Engineer: A loop cysteine, its backbone open to hydrogen bonding, marks this site on a cytoplasmic protein from Enterococcaceae.

The target is: MEKIYADAHKYSIYNKELLKNSGLCGCFYCGAIFNYERIQSWIDGEPDQTALCPSCGIDSVIPQGSQYTLSDEFLRKMNEVWFLN

The starting nanobody is: QVQLQESGGGLVQAGGSLRLSCAASGRTFNIVIMGWYRQAPGKEREFVATISTLGVADYADSVKGRFTISRDNAKNTVYLQMNSLKPEDTAVYYCAARSTSNRSTNLRSEGAYDYWGQGTQVTVSS

The two are predicted to dock like this:
Amino acid sequence: MEKIYADAHKYSIYNKELLKNSGLCGCFYCGAIFNYERIQSWIDGEPDQTALCPSCGIDSVIPQGSQYTLSDEFLRKMNEVWFLN
Amino acid sequence: QVQLQESGGGLVQAGGSLRLSCAASGRTFNIVIMGWYRQAPGKEREFVATISTLGVADYADSVKGRFTISRDNAKNTVYLQMNSLKPEDTAVYYCAARSTSNRSTNLRSEGAYDYWGQGTQVTVSS
Repeated sequence: MEKIYADAHKYSIYNKELLKNSGLCGCFYCGAIFNYERIQSWIDGEPDQTALCPSCGIDSVIPQGSQYTLSDEFLRKMNEVWFLN
Repeated sequence: QVQLQESGGGLVQAGGSLRLSCAASGRTFNIVIMGWYRQAPGKEREFVATISTLGVADYADSVKGRFTISRDNAKNTVYLQMNSLKPEDTAVYYCAARSTSNRSTNLRSEGAYDYWGQGTQVTVSS
């Protein structure tokens, strides 16, 4: 597995502050791209809350990262790596 | 801990219908996905259906169009409506639940689920 997809996946949990600071968010289960303000459901946890995708409800939301661009292509590749076997 | 209790299994003739229920109790606050797996005698447990907190469902090809999963978040209960039942559907049906702490990602695999019920028998006679 390429390092970029493993690193991006690490941002999918305990990510409220990370997503807030990013503003732009993407879901690698359903491919939706949306602003932080669209997120309506959170799972409590330590050290932080975890987003649920506002479109599909899966805990697969990631921020824009310095090493990748949130795009349809990037999210499709993340989906292939993590959800398609 | 989370406890899952299945109900609604039984004996039914081919072409018939059954509705399974699974109630979750305990510390359910971090449960993201609930679903159903089944195990026929001599076979591995296989994926049947899952549903997210938003009601987004996934189905095994073998049950698509015949089975419908639904969820009542207020009751922490998931349902499986099984129509047009076939002898091949005969199995023990297990309720499963995934918490956010489980980071395995193939949502159809058993390893994606932290909690399991004891199972309910469904028998479809020809």

How do they meet?

Analyst: All structures and binding outcomes here are computed predictions, not measurements. The binder's CDR2 lies against that cysteine, target C56. CDR1 covers target L52, I58 and D59, while CDR3 forms a salt bridge to D59 and reaches the target's aromatic Y29, W82 and F83. Each trial alters the parent sequence, meaning the best design so far.

Engineer: The first trial combines N30->P, L54->R, D58->N and L107->K. Binder N30 and D58 graze target I43 and Y29 respectively, L54 lines target P54 through G57, and L107 rests on target Y29 and F83. What happens?

Analyst: The set is predicted to be severely damaging, with no reliable pose. Putting charges in place of two packed leucines is a plausible cause.

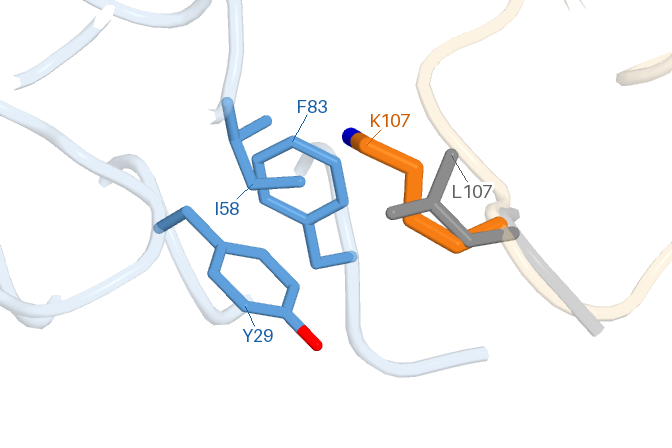
L107->K is overlaid on the parent pose, with the old side chain gray, the new one orange, and target Y29, I58 and F83 blue. In every panel, a dashed line is a polar contact in that particular model; the text follows the consensus of the predictions, so the two can differ.

Engineer: What about F29->S and S101->T? Binder F29 brushes target I43 and D44, and S101 has no consistent partner.

Analyst: This pair is predicted to be advantageous and enters the parent sequence. Binder S29 grazes target I43, and T101 grazes target Y14. Such faint contacts do not explain the gain.

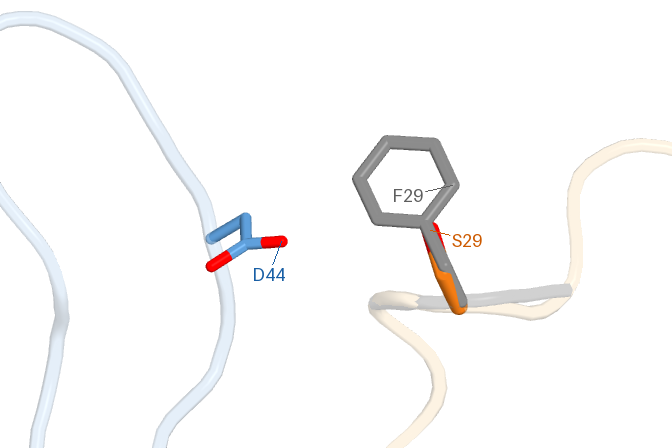
F29->S is shown beside target D44.

Engineer: Next come S52->M and L107->K. The serine hydrogen-bonds to the backbone of target C56 and touches G57, while the leucine meets target Y29 and F83.

Analyst: They are predicted to be highly damaging, and the binder's placement becomes uncertain. Methionine lacks the hydroxyl for that bond, and lysine may suit the aromatic patch poorly.

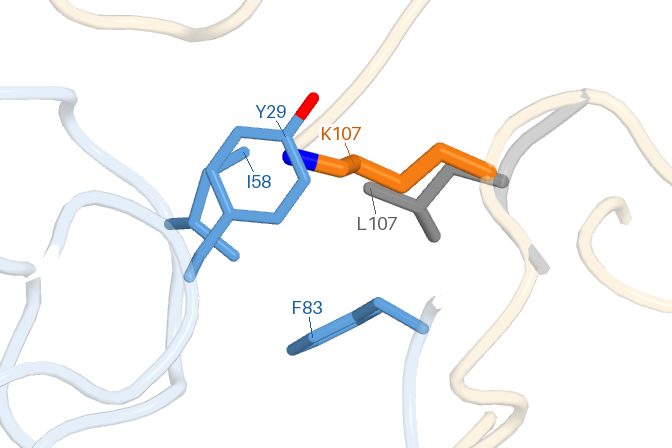
L107->K is overlaid on the parent pose near target Y29, I58 and F83.

Engineer: How about S29->T, S52->W, T100->K and R103->L? Binder S29 skims target I43, S52 bonds to target C56, and T100 contacts target I43 and D59. Binder R103 bonds to target S12, lies against I13 and salt-bridges D59.

Analyst: The combination is predicted to be very damaging. No dependable pose emerges, perhaps because tryptophan crowds the cysteine loop and leucine cannot make arginine's polar contacts.

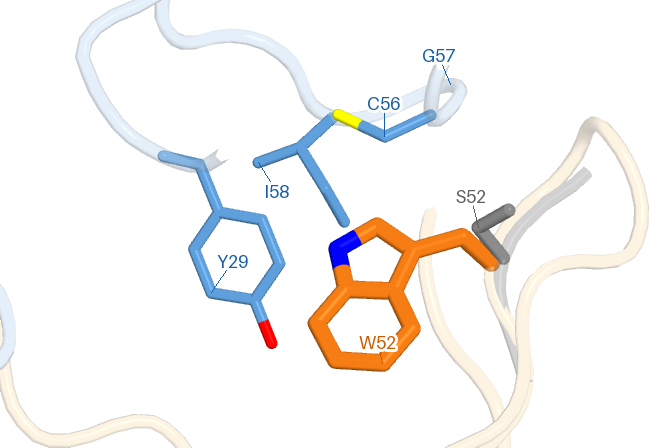
S52->W is overlaid on the parent pose by target Y29, C56, G57 and I58.

Engineer: And S52->Y with L54->K? Both old residues sit against target C56 and G57.

Analyst: These are predicted to be severely damaging, leaving no trustworthy pose. Larger side chains may not fit so near the target's backbone.

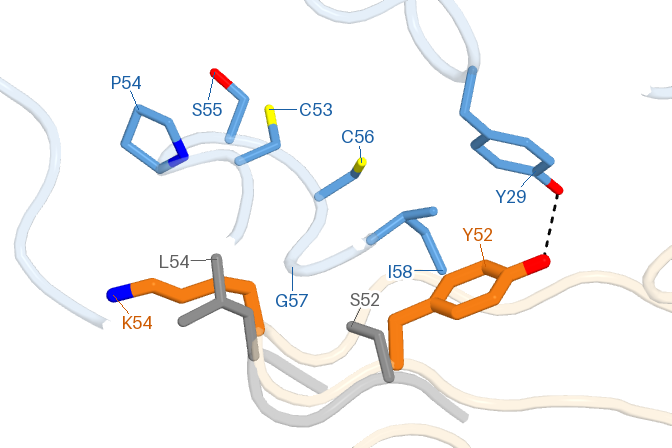
L54->K and S52->Y appear along target C53 through I58.

Engineer: Another trial pairs R103->A with N106->W. The arginine engages target S12, I13 and D59, and the asparagine only skims target W82 and F83.

Analyst: It is predicted to be strongly damaging. The tryptophan settles on target W82 and N85, but the alanine merely brushes target H9. Binder R98 picks up a salt bridge to target D59, and binder N30 and S52 gain packing. Apparently none of this makes up for the lost arginine, though neither replacement is tested alone.

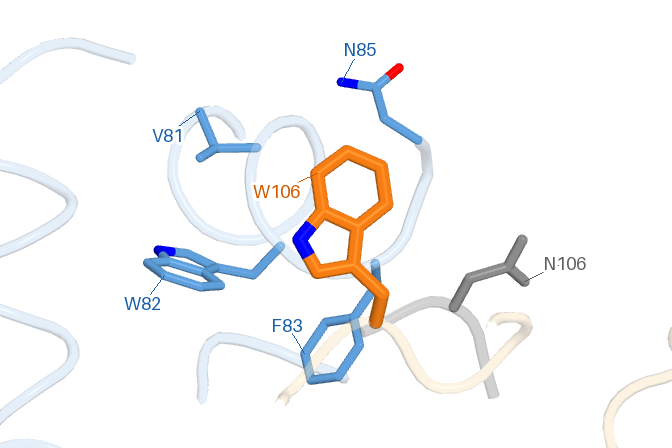
N106->W is shown with target V81, W82, F83 and N85.

Engineer: What of S29->Q, V32->I, T100->I and L107->D? In order, the old residues meet target I43 faintly, L52 and D59, I43 and D59, and Y29 and F83.

Analyst: Together they are predicted to be highly damaging, with the pose unresolved. A carboxylate against aromatic rings is one suspect, and extra bulk near target D59 another.

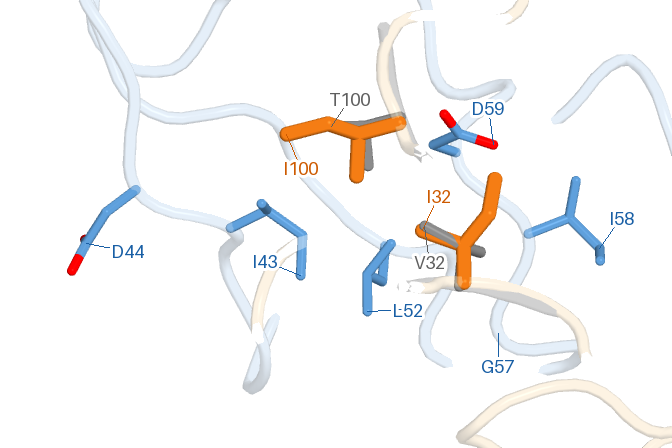
T100->I and V32->I are overlaid on the parent pose near target I43, L52 and D59.

Engineer: Consider S52->H, T100->V, R103->I and L107->F. The old residues' target partners include C56, I43, D59 and F83, respectively.

Analyst: That set is predicted to be severely damaging and yields no credible complex. Removing two hydroxyls and a positive charge probably strips away too much polar bonding.

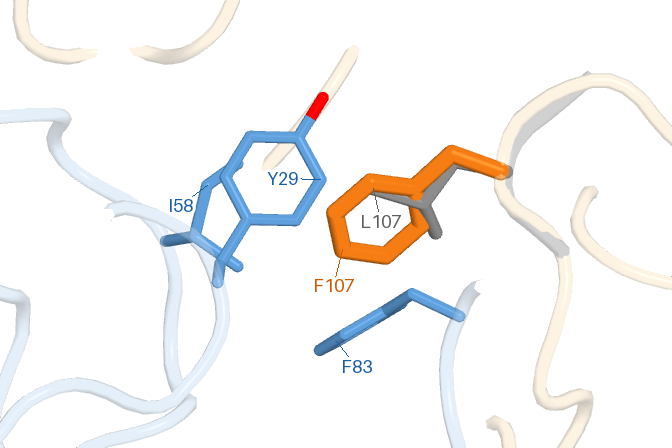
L107->F is overlaid on the parent pose beside target Y29, I58 and F83.

Engineer: Suppose S52->M, at target C56 and G57, comes with L107->W, at target Y29 and F83?

Analyst: The pair is predicted to be very damaging, without a settled pose. Both new residues are hydrophobic but larger, so crowding may be responsible.

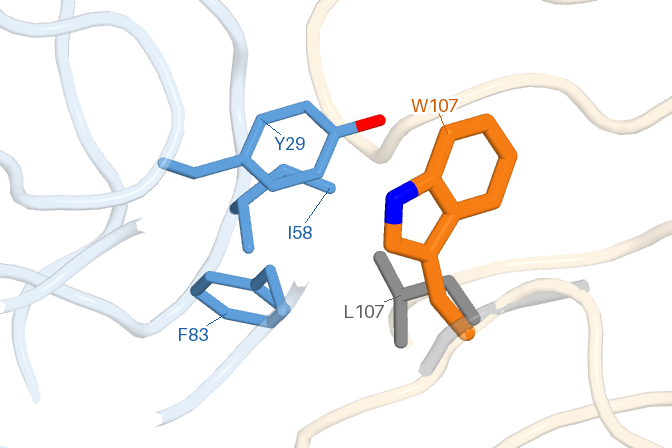
L107->W is overlaid on the parent pose against target Y29, I58 and F83.

Engineer: How do S52->T and L54->F fare? The serine bonds to target C56, and the leucine covers target P54, C56 and G57.

Analyst: Though fairly conservative, they are predicted to be strongly damaging. The pose is uncertain, but the cysteine loop may have little room for an added methyl or ring.

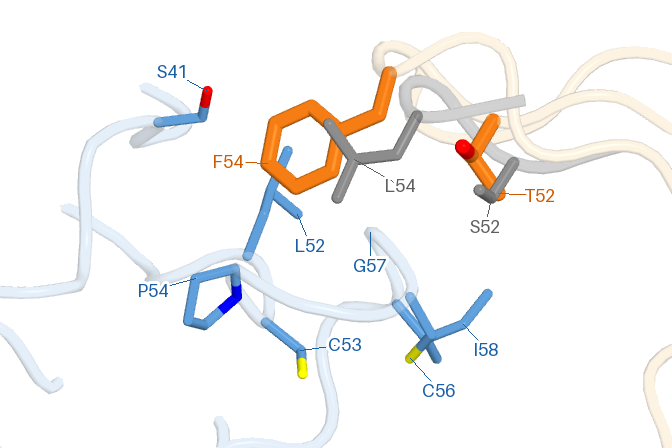
L54->F and S52->T appear with target P54, C56, G57 and I58.

Engineer: Then come L54->Y and L107->I, changing the leucines on the target's cysteine loop and its Y29 and F83 patch.

Analyst: These are predicted to be severely damaging, and no clear arrangement results. Tyrosine adds bulk and isoleucine moves a branch, so shape may matter at either position.

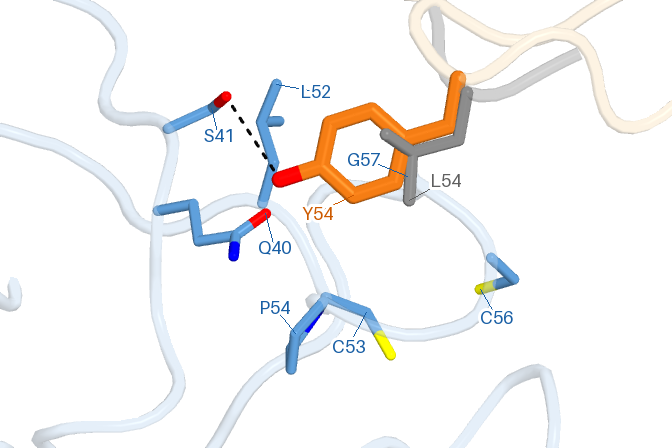
L54->Y is shown near target Q40, S41, P54 and C56.

Engineer: What about T100->K and L107->A? The threonine touches target I43 and D59, and the leucine target Y29 and F83.

Analyst: This trial is predicted to be highly damaging, with no reliable placement. Alanine probably falls short of the rings, and lysine may be too long despite the nearby acid.

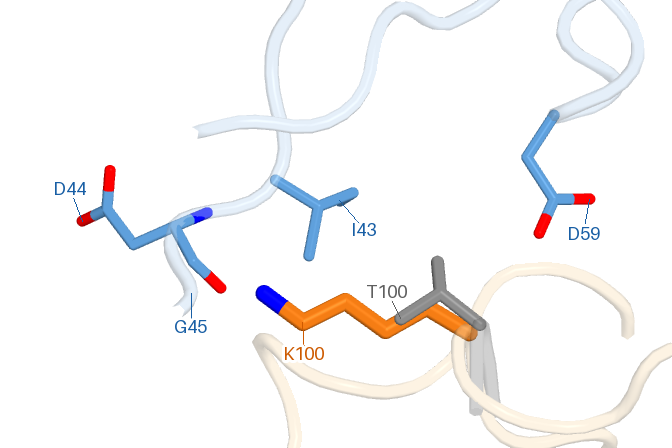
T100->K is overlaid on the parent pose near target I43, D44, G45 and D59.

Engineer: And T105->R with R108->K? Binder T105 leans on target W82, while R108 makes no lasting contact.

Analyst: The pair is predicted to be advantageous, so both join the parent sequence. Binder R105 still leans on target W82, K108 stays free, and binder V32 and S52 gain packing against target I58. The interface may be seating more snugly, though neither replacement can take sole credit.

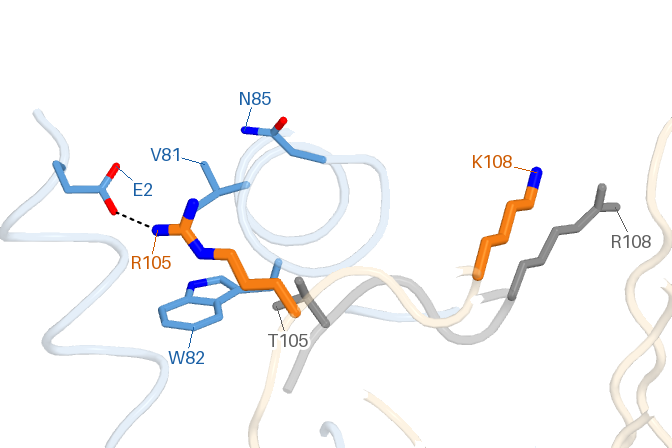
T105->R and R108->K are shown with target E2, V81, W82 and N85.

Engineer: Next are R103->T and R105->T. The first arginine holds target S12, I13 and D59, and the second touches target W82.

Analyst: They are predicted to be very damaging, leaving the pose undefined. Earlier parent sequences dock with threonine at binder position 105, which makes losing R103 the likelier cause.

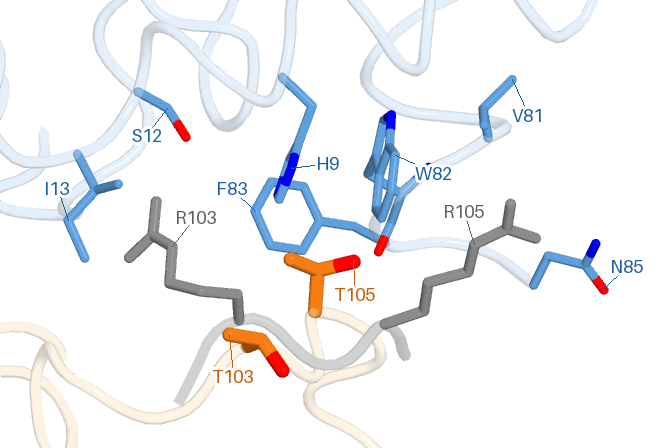
R105->T and R103->T are overlaid on the parent pose near target H9, S12, I13 and W82.

Engineer: What follows from S52->N and T100->P? The old hydroxyl residues hydrogen-bond to target C56 and D59, respectively.

Analyst: The result is predicted to be severely damaging, with no convincing pose. Proline may distort CDR3, and asparagine may overfill the serine's space.

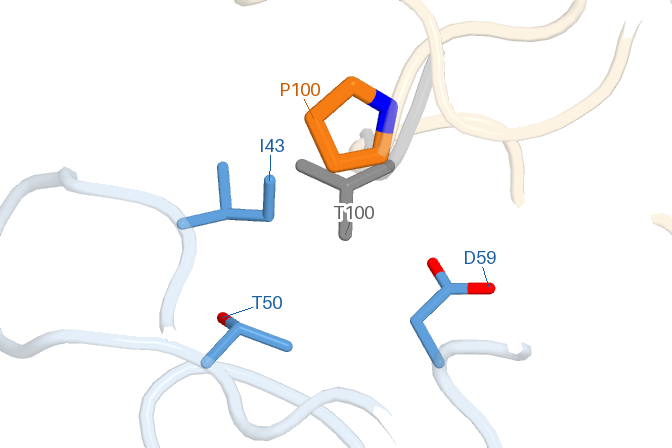
T100->P is overlaid on the parent pose by target I43, T50 and D59.

Engineer: Take S29->T, N30->P, V56->L and N106->V. Binder S29 grazes target I43, N30 rests on it, and V56 meets target C56. Binder N106 shares a backbone hydrogen bond with target W82 and touches N85.

Analyst: This set is predicted to be strongly damaging. Without a dependable pose the cause is unclear, although proline could bend CDR1 unfavorably.

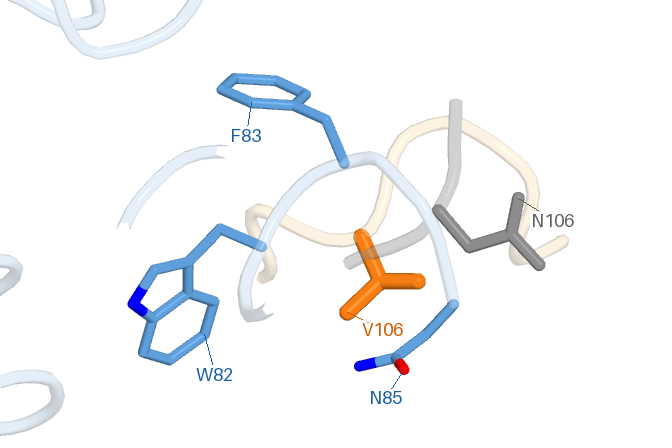
N106->V appears beside target W82, F83 and N85.

Engineer: Now take N30->G, V56->L, D58->N and T100->S. Binder N30 and T100 contact target I43, with T100 also bonding to D59. Binder V56 meets target C56, and D58 brushes target Y29.

Analyst: These are predicted to be advantageous and pass into the parent sequence. Binder L56 spans target Y29 and C56, and binder N58 hydrogen-bonds to that tyrosine. Binder S100 keeps its packing on target I43, which G30 only skims.

Engaging the tyrosine may outweigh losing binder S52's contact with target I58 and binder N106's backbone bond. The arginines also rearrange, with R105 taking over the salt bridge to target D59. Since V56->L and D58->N both occur in earlier damaging sets, a poor combination evidently need not rule out its members.

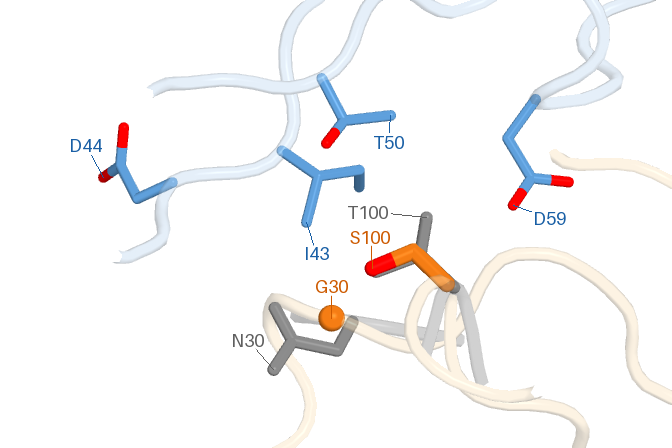
T100->S and N30->G are shown with target I43, D44, T50 and D59.

Engineer: What about L54->T and R105->N? The leucine lines target P54 through G57. The arginine now bonds to target H9, S12 and D59 and lies against W82 and F83.

Analyst: The pair is predicted to be highly damaging. Threonine bonds to the backbone of target C56 and touches G57, but gives up P54 and S55. Asparagine touches target W82 and bonds to N85. The new bonds probably cannot repay the lost salt bridge and packing.

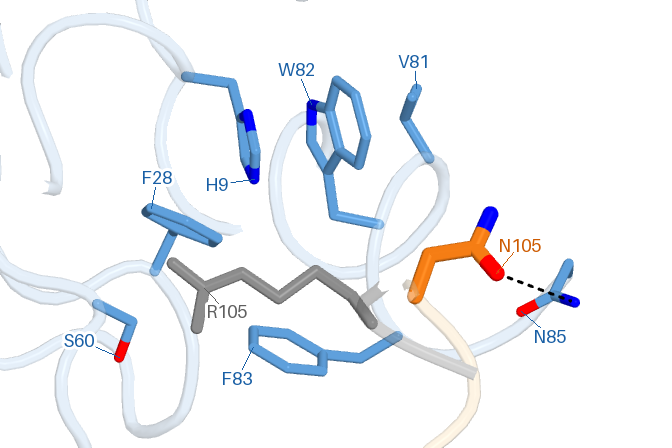
R105->N is shown among target H9, W82, F83 and N85.

Engineer: And I33->D, S52->T, R103->L and R105->K? Binder I33 covers target I58, and S52 bonds to target C56. Binder R103 engages target H9, S12 and I13, and R105 salt-bridges target D59.

Analyst: They are predicted to be severely damaging, with no reliable complex. Aspartate likely suits target I58 poorly, and lysine keeps the charge without arginine's spread of hydrogen bonds.

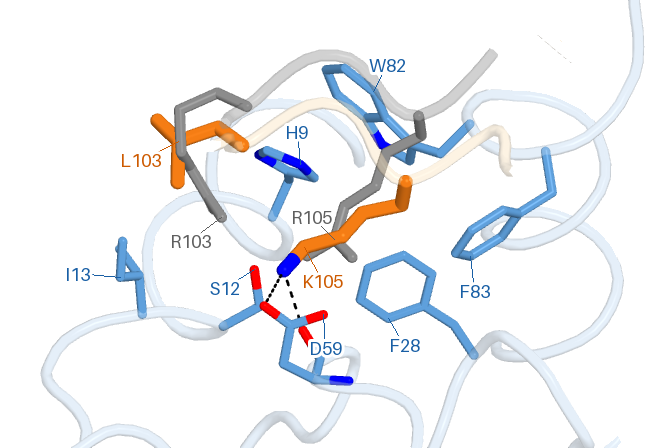
R105->K and R103->L appear with target H9, S12, I13, D59 and W82.

Engineer: Which design comes out best?

Analyst: The one carrying F29->S, N30->G, V56->L, D58->N, T100->S, S101->T, T105->R and R108->K. Relative to the start, that combination is predicted to be strongly advantageous.

Its sequence is: QVQLQESGGGLVQAGGSLRLSCAASGRTSGIVIMGWYRQAPGKEREFVATISTLGLANYADSVKGRFTISRDNAKNTVYLQMNSLKPEDTAVYYCAARSSTNRSRNLKSEGAYDYWGQGTQVTVSS

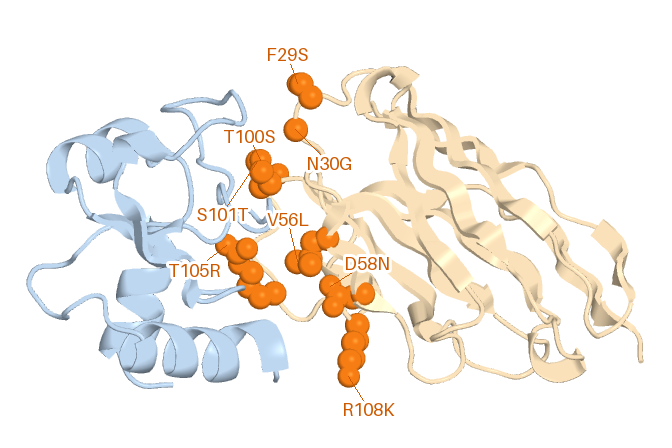
The whole complex shows the target pale blue and the binder pale orange, with side chains that differ from the start as orange spheres.

Engineer: So what does this target want from a binder?

Analyst: At the cysteine loop, the predictions favor a small hydrogen-bonding serine at binder position 52 and leucine at 54. They favor hydrophobic binder V32 and I33 over target I58, and binder L56, N58 and L107 around target Y29, with L107 also reaching F83. Arginines at binder positions 103 and 105 supply the polar network with target H9, S12 and D59, and a small serine or threonine at 100 suits target I43.

The predictions argue against enlarging binder S52, exchanging L54 or L107 even for other hydrophobic residues, removing either arginine, or putting proline at 30 or 100. Every trial changes several residues, so each single-position preference remains an inference.